Engineer: The target is a CARD domain-containing protein from Salmoninae: MAAEGLNKERVNMVKRLTEANIKCLVDILFSKNVINQFEKEAIMEAHGRADKARFLVDITYAKGERASELMITLLKEVDPTLYNDIFLRTDSMDCMDGSTVFNMR

The starting binder is an antibody Fv: VH: QVQLVQSGAEVKKPGASVKVSCKASGYTFTNYTMHWVRQAPGQGLEWMGYINPKSGYTKYNEKFRGKATMTSDTSASTAYMELSSLRSDDTAVYYCARDGDDDEPFLYWGQGTTVTVSS VL: DIVMTQSPSTLSASVGDRVTITCKASQDIYDELAWYQQKPGKAPKLLISDADNLQSGVPSRFSGSGSGTEFTLTISSLQPDDFATYFCQQNAYILLTFGQGTKLEIK

Predicted complex (target, then binder):
């Protein structure tokens, strides 16, 4: 489940999300009404990048499965390399499974 | 220097409520999350949740959802935790705690507030 | 939920002893483990963050090690001031959890 996937990778998200990644994800989540203005400000006004990342993950997780799924999908678009490193943990992209969700975008 | 000063001990009857305060000084109150941790007599530590004083955003350990309500007053640099419908097993020491500047978990603690619930 | 299991629950030791306390996580917490010391009637005190990062002002006889699911706190030469209860805590996951504690008593 996407929410549990987000929690499992919380450490990696907090350590590796850049300020730019966080701003971009927050702006899109806000524009799609997943987070409100109050939550956007709480994330972006936090002291330091790591706390911004924690609030982003924790707030999105609390919003439920669809919000968590959207954030993971948005990370794929915002930073495909980071998305692959965190959420695609295969040693290779399986050639026999070229029609996966990742390939079917 | 960072300081967290909590309100004094409380003795309550079952069914009552209590509001514990945690006054912060030595830092910008709204820049840091405030956590609450409980310790029942002779027991270990149990994380209750946190409040972001800037936004008012709260996250609760589900065990305490409906029991605890966390709020803050930014003008007083004070965090609050209210416990409702008190029972004897709510008897504990309650701490507020803040992370360090370099993500040290719970570097700063209040002195604790003893809440005793007895008939 | 991540269960943190400490062993032993109680440890009797003498001044000068080398003591080791272990903490086991029910799943991978990476290096996101902290150690606290607590004396009776006092708030916990952070000793070690990130498994092995000794906090400022903590004596060098304290050290931490481990990663993944198994962690240790070591006191190389026990001093009278070290008799206390010790807790581990993980902060890798949204629900923060503590170990049940290890009481270090004078023999």
């Amino acid at each position: 489940m996407a929410a549990e996937g987000l929690n499992k990778e919380r450490v990696n998200m907090v350590k590796r999300l850049t300020e730019a990644n966080i701003k971009c994800l927050v702006d899109i989540l806000f524009s799609k009404n997943v987070i409100n203005q109050f939550e956007k400000e709480a994330i972006m006004e936090a002291h330091g990048r790591a706390d911004k990342a924690r609030f982003l993950v924790d707030i999105t997780y609390a919003k439920g499965e669809r919000a968590s799924e959207l954030m993971i999908t948005l990370l794929k678009e915002v930073d495909p390399t980071l998305y692959n490193d965190i959420f695609l943990r295969t040693d290779s992209m399986d050639c026999m499974d070229g029609s996966t969700v990742f390939n079917m975008r | 220097q960072v300081q967290l000063v909590q309100s004094g001990a409380e003795v309550k009857k079952p069914g009552a409520s209590v509001k514990v305060s945690c006054k912060a000084s030595g830092y910008t109150f709204t820049n840091y999350t405030m956590h609450w941790v409980r310790q029942a007599p002779g027991q270990g530590l149990e994380w209750m949740g946190y409040i972001n004083p800037k936004s008012g955003y709260t996250k609760y350990n589900e065990k305490f959802r409906g029991k605890a309500t966390m709020t803050s007053d930014t003008s007083a640099s004070t965090a609050y935790m209210e416990l409702s419908s008190l029972r004897s097993d709510d008897t504990a020491v309650y701490y507020c705690a803040r992370d360090g500047d370099d993500d040290e978990p719970f570097l700063y603690w209040g002195q604790g507030t003893t809440v005793t619930v007895s008939s | 939920d991540i269960v943190m299991t400490q062993s032993p629950s109680t440890l009797s030791a003498s001044v000068g002893d080398r003591v080791t306390i272990t903490c086991k996580a029910s799943q991978d917490i990476y290096d996101e483990l902290a150690w606290y010391q607590q004396k009776p009637g006092k708030a916990p005190k952070l000793l070690i963050s990130d498994a092995d990062n000794l906090q400022s002002g903590v004596p060098s006889r304290f050290s931490g090690s481990g990663s993944g699911t198994e962690f240790t706190l070591t006191i190389s030469s026990l001093q009278p001031d070290d008799f206390a209860t010790y807790f581990c805590q993980q902060n890798a996951y949204i629900l923060l959890t503590f170990g049940q504690g290890t009481k270090l008593e004078i023999k």

Where do they meet?

Analyst: On a mostly helical surface. Binder residues carry H: or L: for the heavy or light chain, target residues have no prefix, and numbering is sequential along each chain. CDR-H2 covers a hydrophobic patch of F38, A42, F55 and I59, while CDR-H3 pairs with R54. CDR-L1 meets V11 and K15, and CDR-L3 lies against N7, K8 and Y61. All structures and substitution effects here are computed, not measured.

Engineer: H:T33 grazes F55, H:D103 forms a salt bridge with R54 close to D51, and L:Y93 rests on N7 and K8. Is predicted binding tighter, looser or the same with H:T33Y/H:D103Y/L:Y93T?

Analyst: Far looser, with no reliable pose. Losing the salt bridge may outweigh any relief from repulsion by D51, but the substitutions cannot be judged separately. The start remains the baseline, meaning the best design so far.

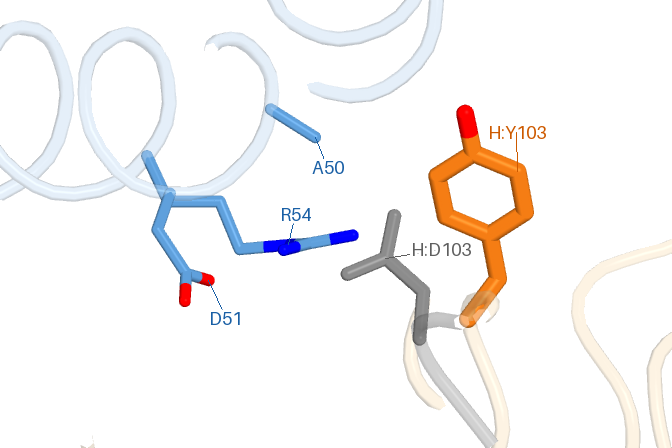
H:D103Y is overlaid on the earlier pose near D51 and R54, with the old side chain gray, the new one orange and target residues blue. Each close-up shows one of several predicted models, with close polar atoms joined by dashes; the text follows the consensus of the predictions, so the two can differ.

Engineer: H:N31 lies against the target's H47, H:Y32 brushes it, and L:N91 just reaches R10. Does predicted binding rise after H:N31T/H:Y32T/L:N91Y?

Analyst: No, it falls sharply, and the binder's placement is uncertain. Tyrosine might crowd L:91, though these modest contacts do not explain so large a loss.

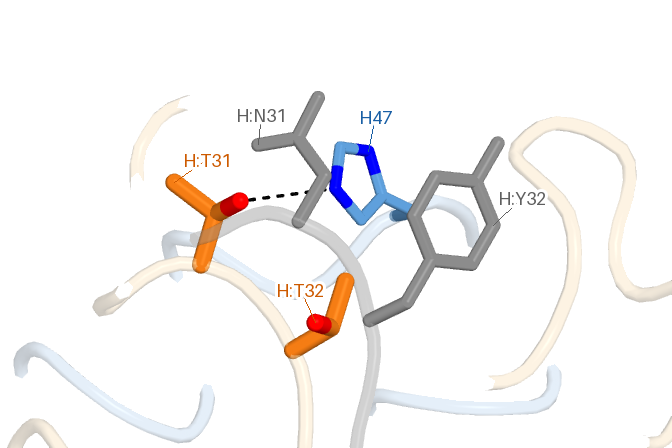
H:N31T/H:Y32T is shown beside the target's H47.

Engineer: Besides H:Y32 near H47, H:N52 contacts F55 and H:Y57 contacts I59. Does H:Y32F/H:N52D/H:Y57T improve modelled affinity?

Analyst: No, it drops steeply, leaving no trustworthy pose. Adding charge and removing a ring over the hydrophobic patch are plausible causes.

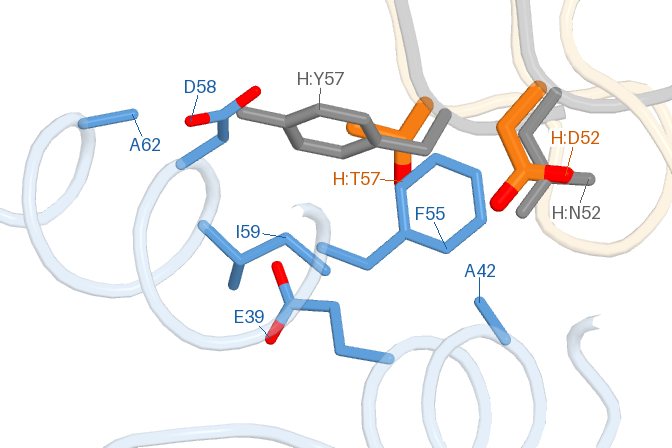
H:N52D/H:Y57T is overlaid on the earlier pose near A42, F55 and I59.

Engineer: H:Y32 and H:G56 skim H47 and F38 respectively, and L:Y30 sits on V11. Should H:Y32D/H:G56D/L:Y30R be expected to bind worse than the baseline?

Analyst: Yes, worse, and in a different pose. H:D32 meets M1, H:D56 has no stable partner, and L:R30 forms a salt bridge with E77. The new charges may favor another surface, so this bridge does not simply add to the original interface.

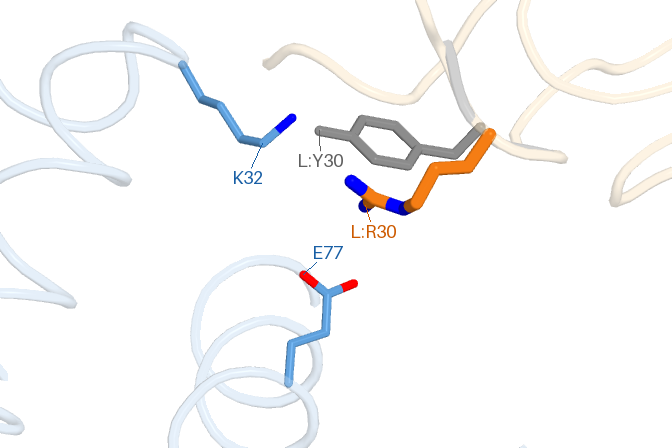
L:Y30R appears with K32 and E77, with the old binder overlaid on the new pose.

Engineer: Imagine H:Y32L/H:S55D/H:Y57H, where the old residues respectively brush H47, touch F38 and A42, and cover I59. How does predicted affinity compare?

Analyst: It is much lower, without a dependable pose. Once again, the hydrophobic patch may be a poor setting for aspartate and a smaller polar replacement for H:Y57.

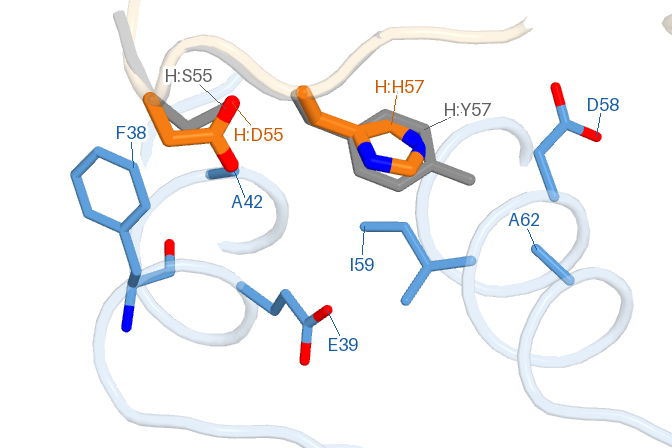
H:S55D/H:Y57H is overlaid on the earlier pose near F38, A42 and I59.

Engineer: H:Y50 touches F55 and hydrogen-bonds to D58. L:Y93 covers N7 and K8, and L:I94 contacts N7 and Y61, with a backbone hydrogen bond to N7. What is the verdict on H:Y50S/L:Y93W/L:I94Q?

Analyst: Far looser predicted binding, with no clear placement. Serine probably cannot replace the ring against F55, although the light-chain substitutions may also contribute.

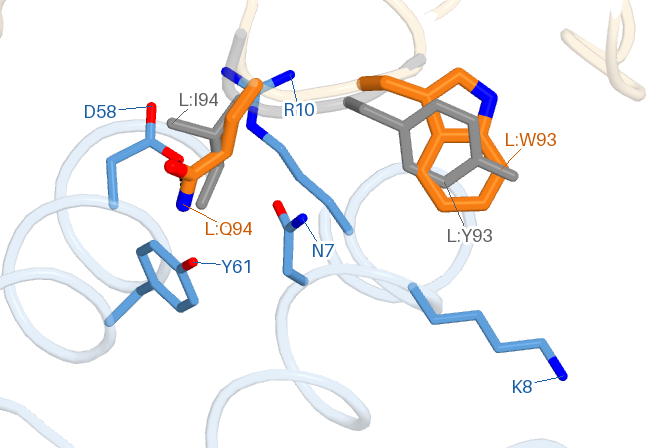
L:Y93W/L:I94Q is shown with N7, K8 and Y61.

Engineer: H:N52 rests against F55, and L:N91 grazes R10. Does computed binding rise after H:N52Q/L:N91S?

Analyst: Yes, it rises greatly, and this mutant becomes the baseline. H:Q52 keeps F55, touches A42 and hydrogen-bonds to the A42 backbone. L:S91 makes a backbone hydrogen bond with R10, and H:Y57 gains contact with F55. Glutamine's extra length probably brings its amide within reach, while the smaller serine may let CDR-L3 settle closer. Neither can be credited alone.

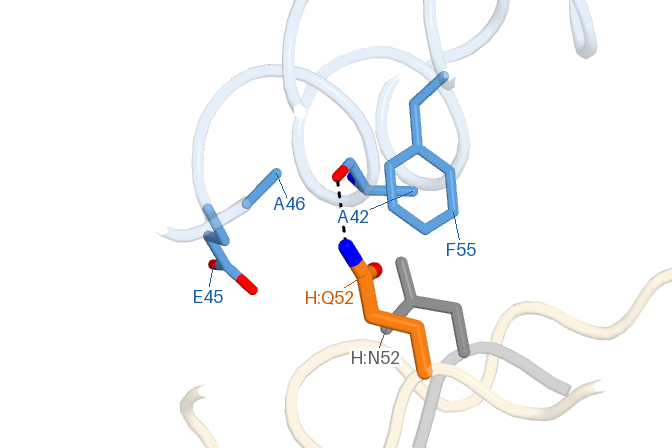
H:N52Q is shown with A42, E45 and F55.

Engineer: In this baseline, L:D31 only brushes K15. L:I94 contacts N7, D58 and Y61 and keeps its backbone bond to N7. Does L:D31Q/L:I94S improve predicted affinity?

Analyst: No, it is about steady, so the baseline stays. L:Q31 has no lasting contact, while L:S94 retains the N7 bond and Y61 contact. L:A92 gains a backbone hydrogen bond with R10, and H:D99 approaches the similarly charged D51. Gains and losses may cancel.

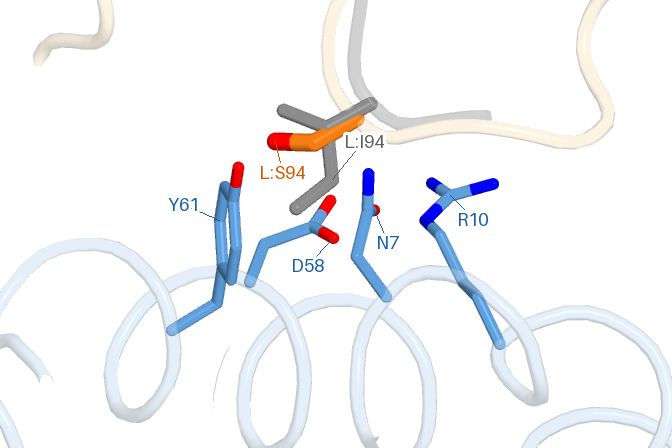
L:I94S is shown among N7, R10, D58 and Y61.

Engineer: H:Y50 and H:Q52 both touch F55, and H:Q52 also bonds to the A42 backbone. Is H:Y50F/H:Q52L expected to bind worse than the baseline?

Analyst: Yes, far worse, with no credible pose. Leucine cannot make glutamine's side-chain hydrogen bond, and phenylalanine lacks tyrosine's hydroxyl. Even this hydrophobic patch seems to need a polar group at one or both positions.

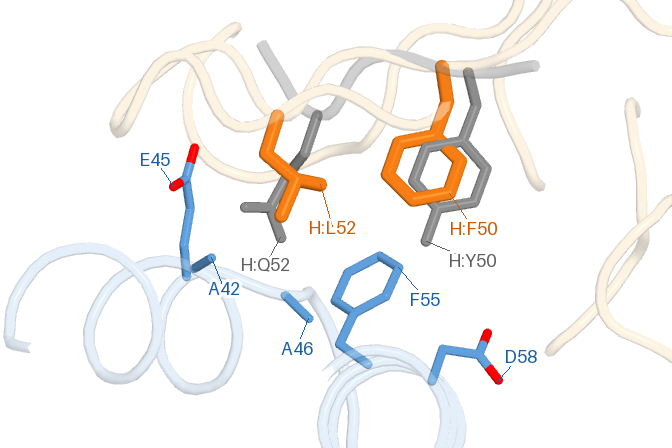
H:Y50F/H:Q52L is shown with A42, F55 and D58.

Engineer: H:K54 lies against E45, L:Y30 covers V11 and hydrogen-bonds to the K8 backbone, and L:S91 has its backbone bond with R10. How would H:K54L/L:Y30I/L:S91T compare?

Analyst: Predicted affinity is much lower, and the pose is unresolved. Possible costs include removing positive charge beside E45, losing the K8 bond and crowding L:91 with a branched side chain.

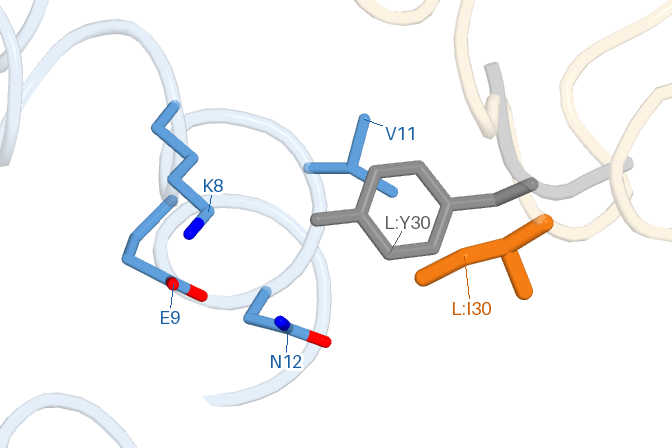
L:Y30I is shown with K8, V11 and N12.

Engineer: H:S55 touches A42, H:K59 has no steady partner, and L:I94 contacts N7, D58 and Y61. Tighter, looser or the same for H:S55T/H:K59Y/L:I94S?

Analyst: Tighter in the prediction, and all three substitutions enter the baseline. H:T55 meets E41 and E45, H:Y59 rests on D58, and L:S94 only skims its neighbors. H:K54 gains a salt bridge with E45, and L:A92 a backbone bond with R10. Since L:I94S also appears in the earlier neutral mutant, the CDR-H2 pair is the likelier source, though it is not isolated.

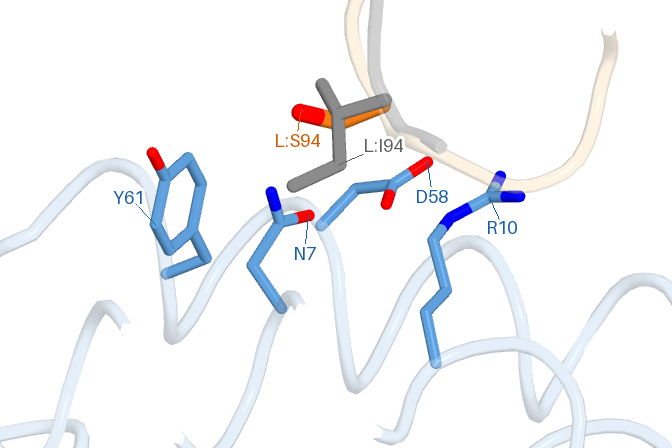
L:I94S is shown beside N7, R10, D58 and Y61.

Engineer: H:Y50 contacts F55, H:T55 contacts E41 and E45, and L:A92 has that backbone bond with R10. Does modelled binding rise after H:Y50V/H:T55N/L:A92E?

Analyst: No, it falls heavily, with no convincing placement. Valine may leave F55 poorly covered, and glutamate may not fit where alanine lies close to the target.

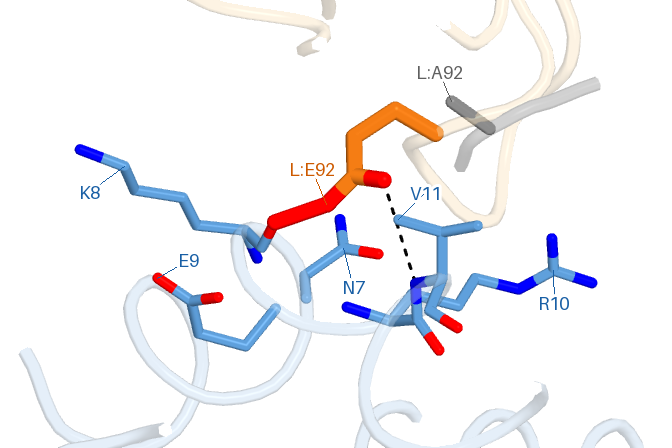
L:A92E is shown with E9, R10 and V11.

Engineer: H:Y59 rests on D58, L:Y93 covers N7 and K8, and L:S94 grazes N7, R10, D58 and Y61. Does H:Y59K/L:Y93D/L:S94R improve predicted affinity?

Analyst: Yes, it improves, making this the baseline. L:R94 hydrogen-bonds to N7, lies against D58 and Y61, and forms a salt bridge with D58, despite the positive R10 nearby. L:D93 only brushes N7 and R10, and the restored H:K59 has no stable contact. H:Y32 replaces H:N31 against H47, H:D99 nears D51, and L:Y30 loses its K8 bond. Arginine's reach and charge offer the likeliest explanation, but its effect is not separated from the others.

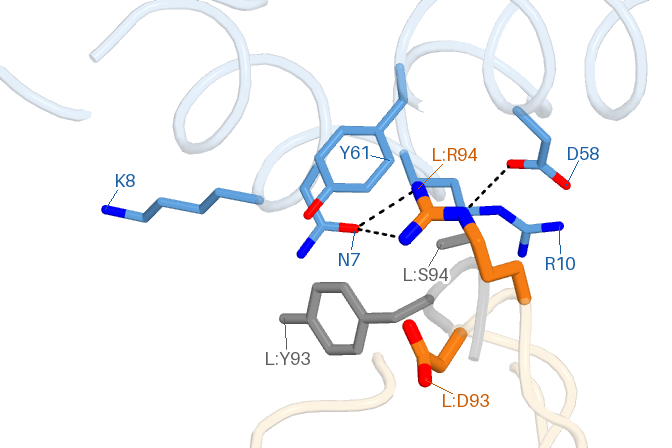
L:Y93D/L:S94R is shown with N7, R10, D58 and Y61.

Engineer: L:Y30 still covers V11, L:D93 skims N7 and R10, and L:R94 engages N7, D58 and Y61. Should we expect L:Y30E/L:D93Y/L:R94I to bind worse?

Analyst: Yes, it is predicted to be worse. L:E30 keeps V11, which L:A92 now also touches. L:Y93 covers N7 and K8 with a backbone bond to R10, and L:I94 contacts N7, R10, D58 and Y61 with a backbone bond to N7. This packing may not repay the lost D58 salt bridge, and replacing the L:Y30 ring may cost something too.

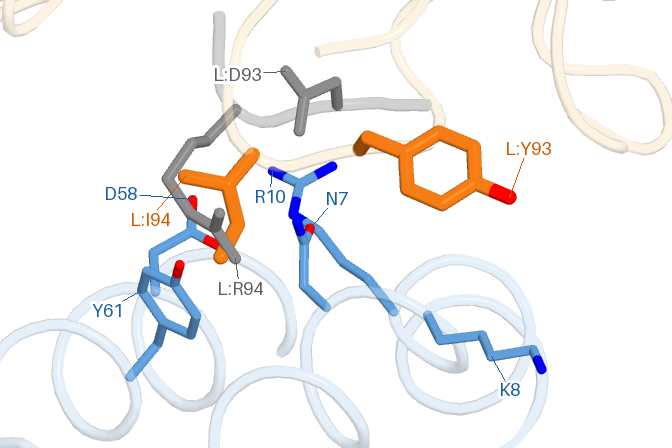
L:D93Y/L:R94I is shown with N7, K8, D58 and Y61.

Engineer: H:T33 brushes D51 and F55, H:Y57 spans F38, A42, F55 and I59, and L:S91 bonds with R10. Imagine the baseline with H:T33V/H:Y57A/L:S91G. How does affinity compare?

Analyst: It is predicted to be far lower. H:V33 meets F55, L:G91 keeps the backbone bond, and L:R94 gains contact with R10, but H:A57 reaches only F38. Uncovering the hydrophobic patch is the probable cost, perhaps alongside added flexibility from glycine.

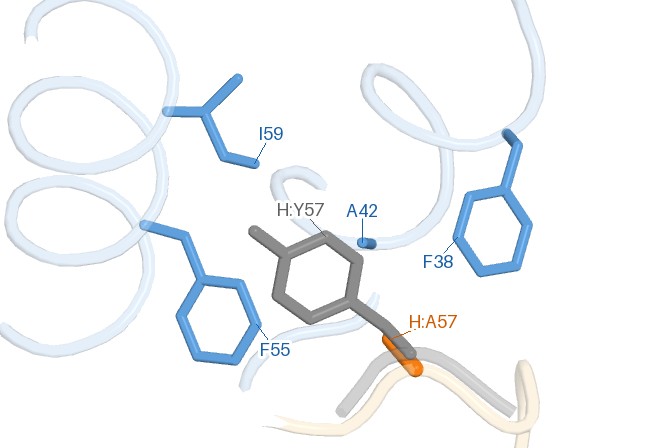
H:Y57A is shown with F38, A42, F55 and I59.

Engineer: H:Y57 covers that patch, L:D31 forms a salt bridge with K15, and L:A92 has its backbone bond with R10. What is the verdict on H:Y57I/L:D31Q/L:A92F?

Analyst: Far looser predicted binding, with no reliable pose. Isoleucine may not replace a broad ring, and phenylalanine may crowd L:92. L:D31Q also removes a charge, although the earlier neutral mutant tolerates it.

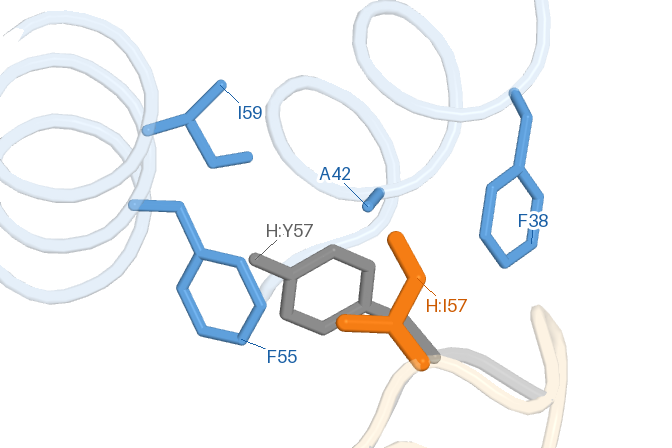
H:Y57I is overlaid on the earlier pose near F38, A42, F55 and I59.

Engineer: Which design is best overall?

Analyst: The one carrying H:N52Q/H:S55T/L:N91S/L:Y93D/L:I94R. It is predicted to bind far better than the start, with a confidently modelled interface: VH: QVQLVQSGAEVKKPGASVKVSCKASGYTFTNYTMHWVRQAPGQGLEWMGYIQPKTGYTKYNEKFRGKATMTSDTSASTAYMELSSLRSDDTAVYYCARDGDDDEPFLYWGQGTTVTVSS VL: DIVMTQSPSTLSASVGDRVTITCKASQDIYDELAWYQQKPGKAPKLLISDADNLQSGVPSRFSGSGSGTEFTLTISSLQPDDFATYFCQQSADRLLTFGQGTKLEIK

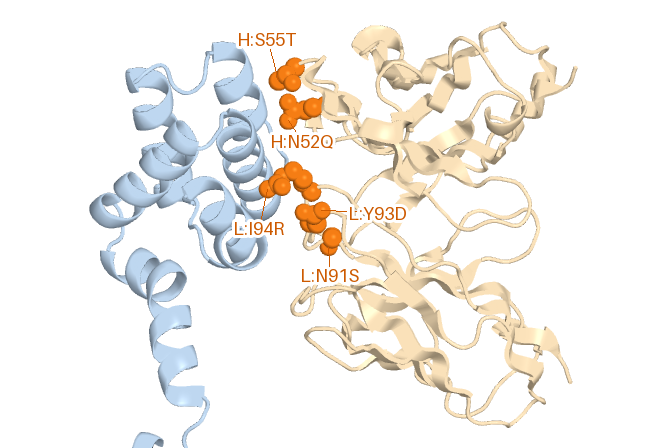
The whole final complex shows the target in pale blue and the binder in pale orange, with side chains that differ from the start as orange spheres.

Engineer: What does this target want from a binder?

Analyst: Every mutant combines substitutions, so preferences at single positions are inferences. In CDR-H2, the predictions favor tyrosines at H:50 and H:57 over the patch around F55, with glutamine at H:52 reaching the A42 backbone. Lysine at H:54 and threonine at H:55 suit the acidic edge at E41 and E45.

In CDR-L3, they favor small residues at L:91 and L:92, where backbone bonds form with R10, and arginine at L:94 reaching D58. The ring at L:93 appears dispensable in that setting. The best design also keeps L:Y30 on V11, L:D31 and L:E32 paired with K15, and H:D103 paired with R54.

The predictions disfavor mutants that shrink H:Y50 or H:Y57, put acidic groups against the hydrophobic patch, strip the polar groups from H:50 and H:52 together, or add bulk at L:91 or L:92.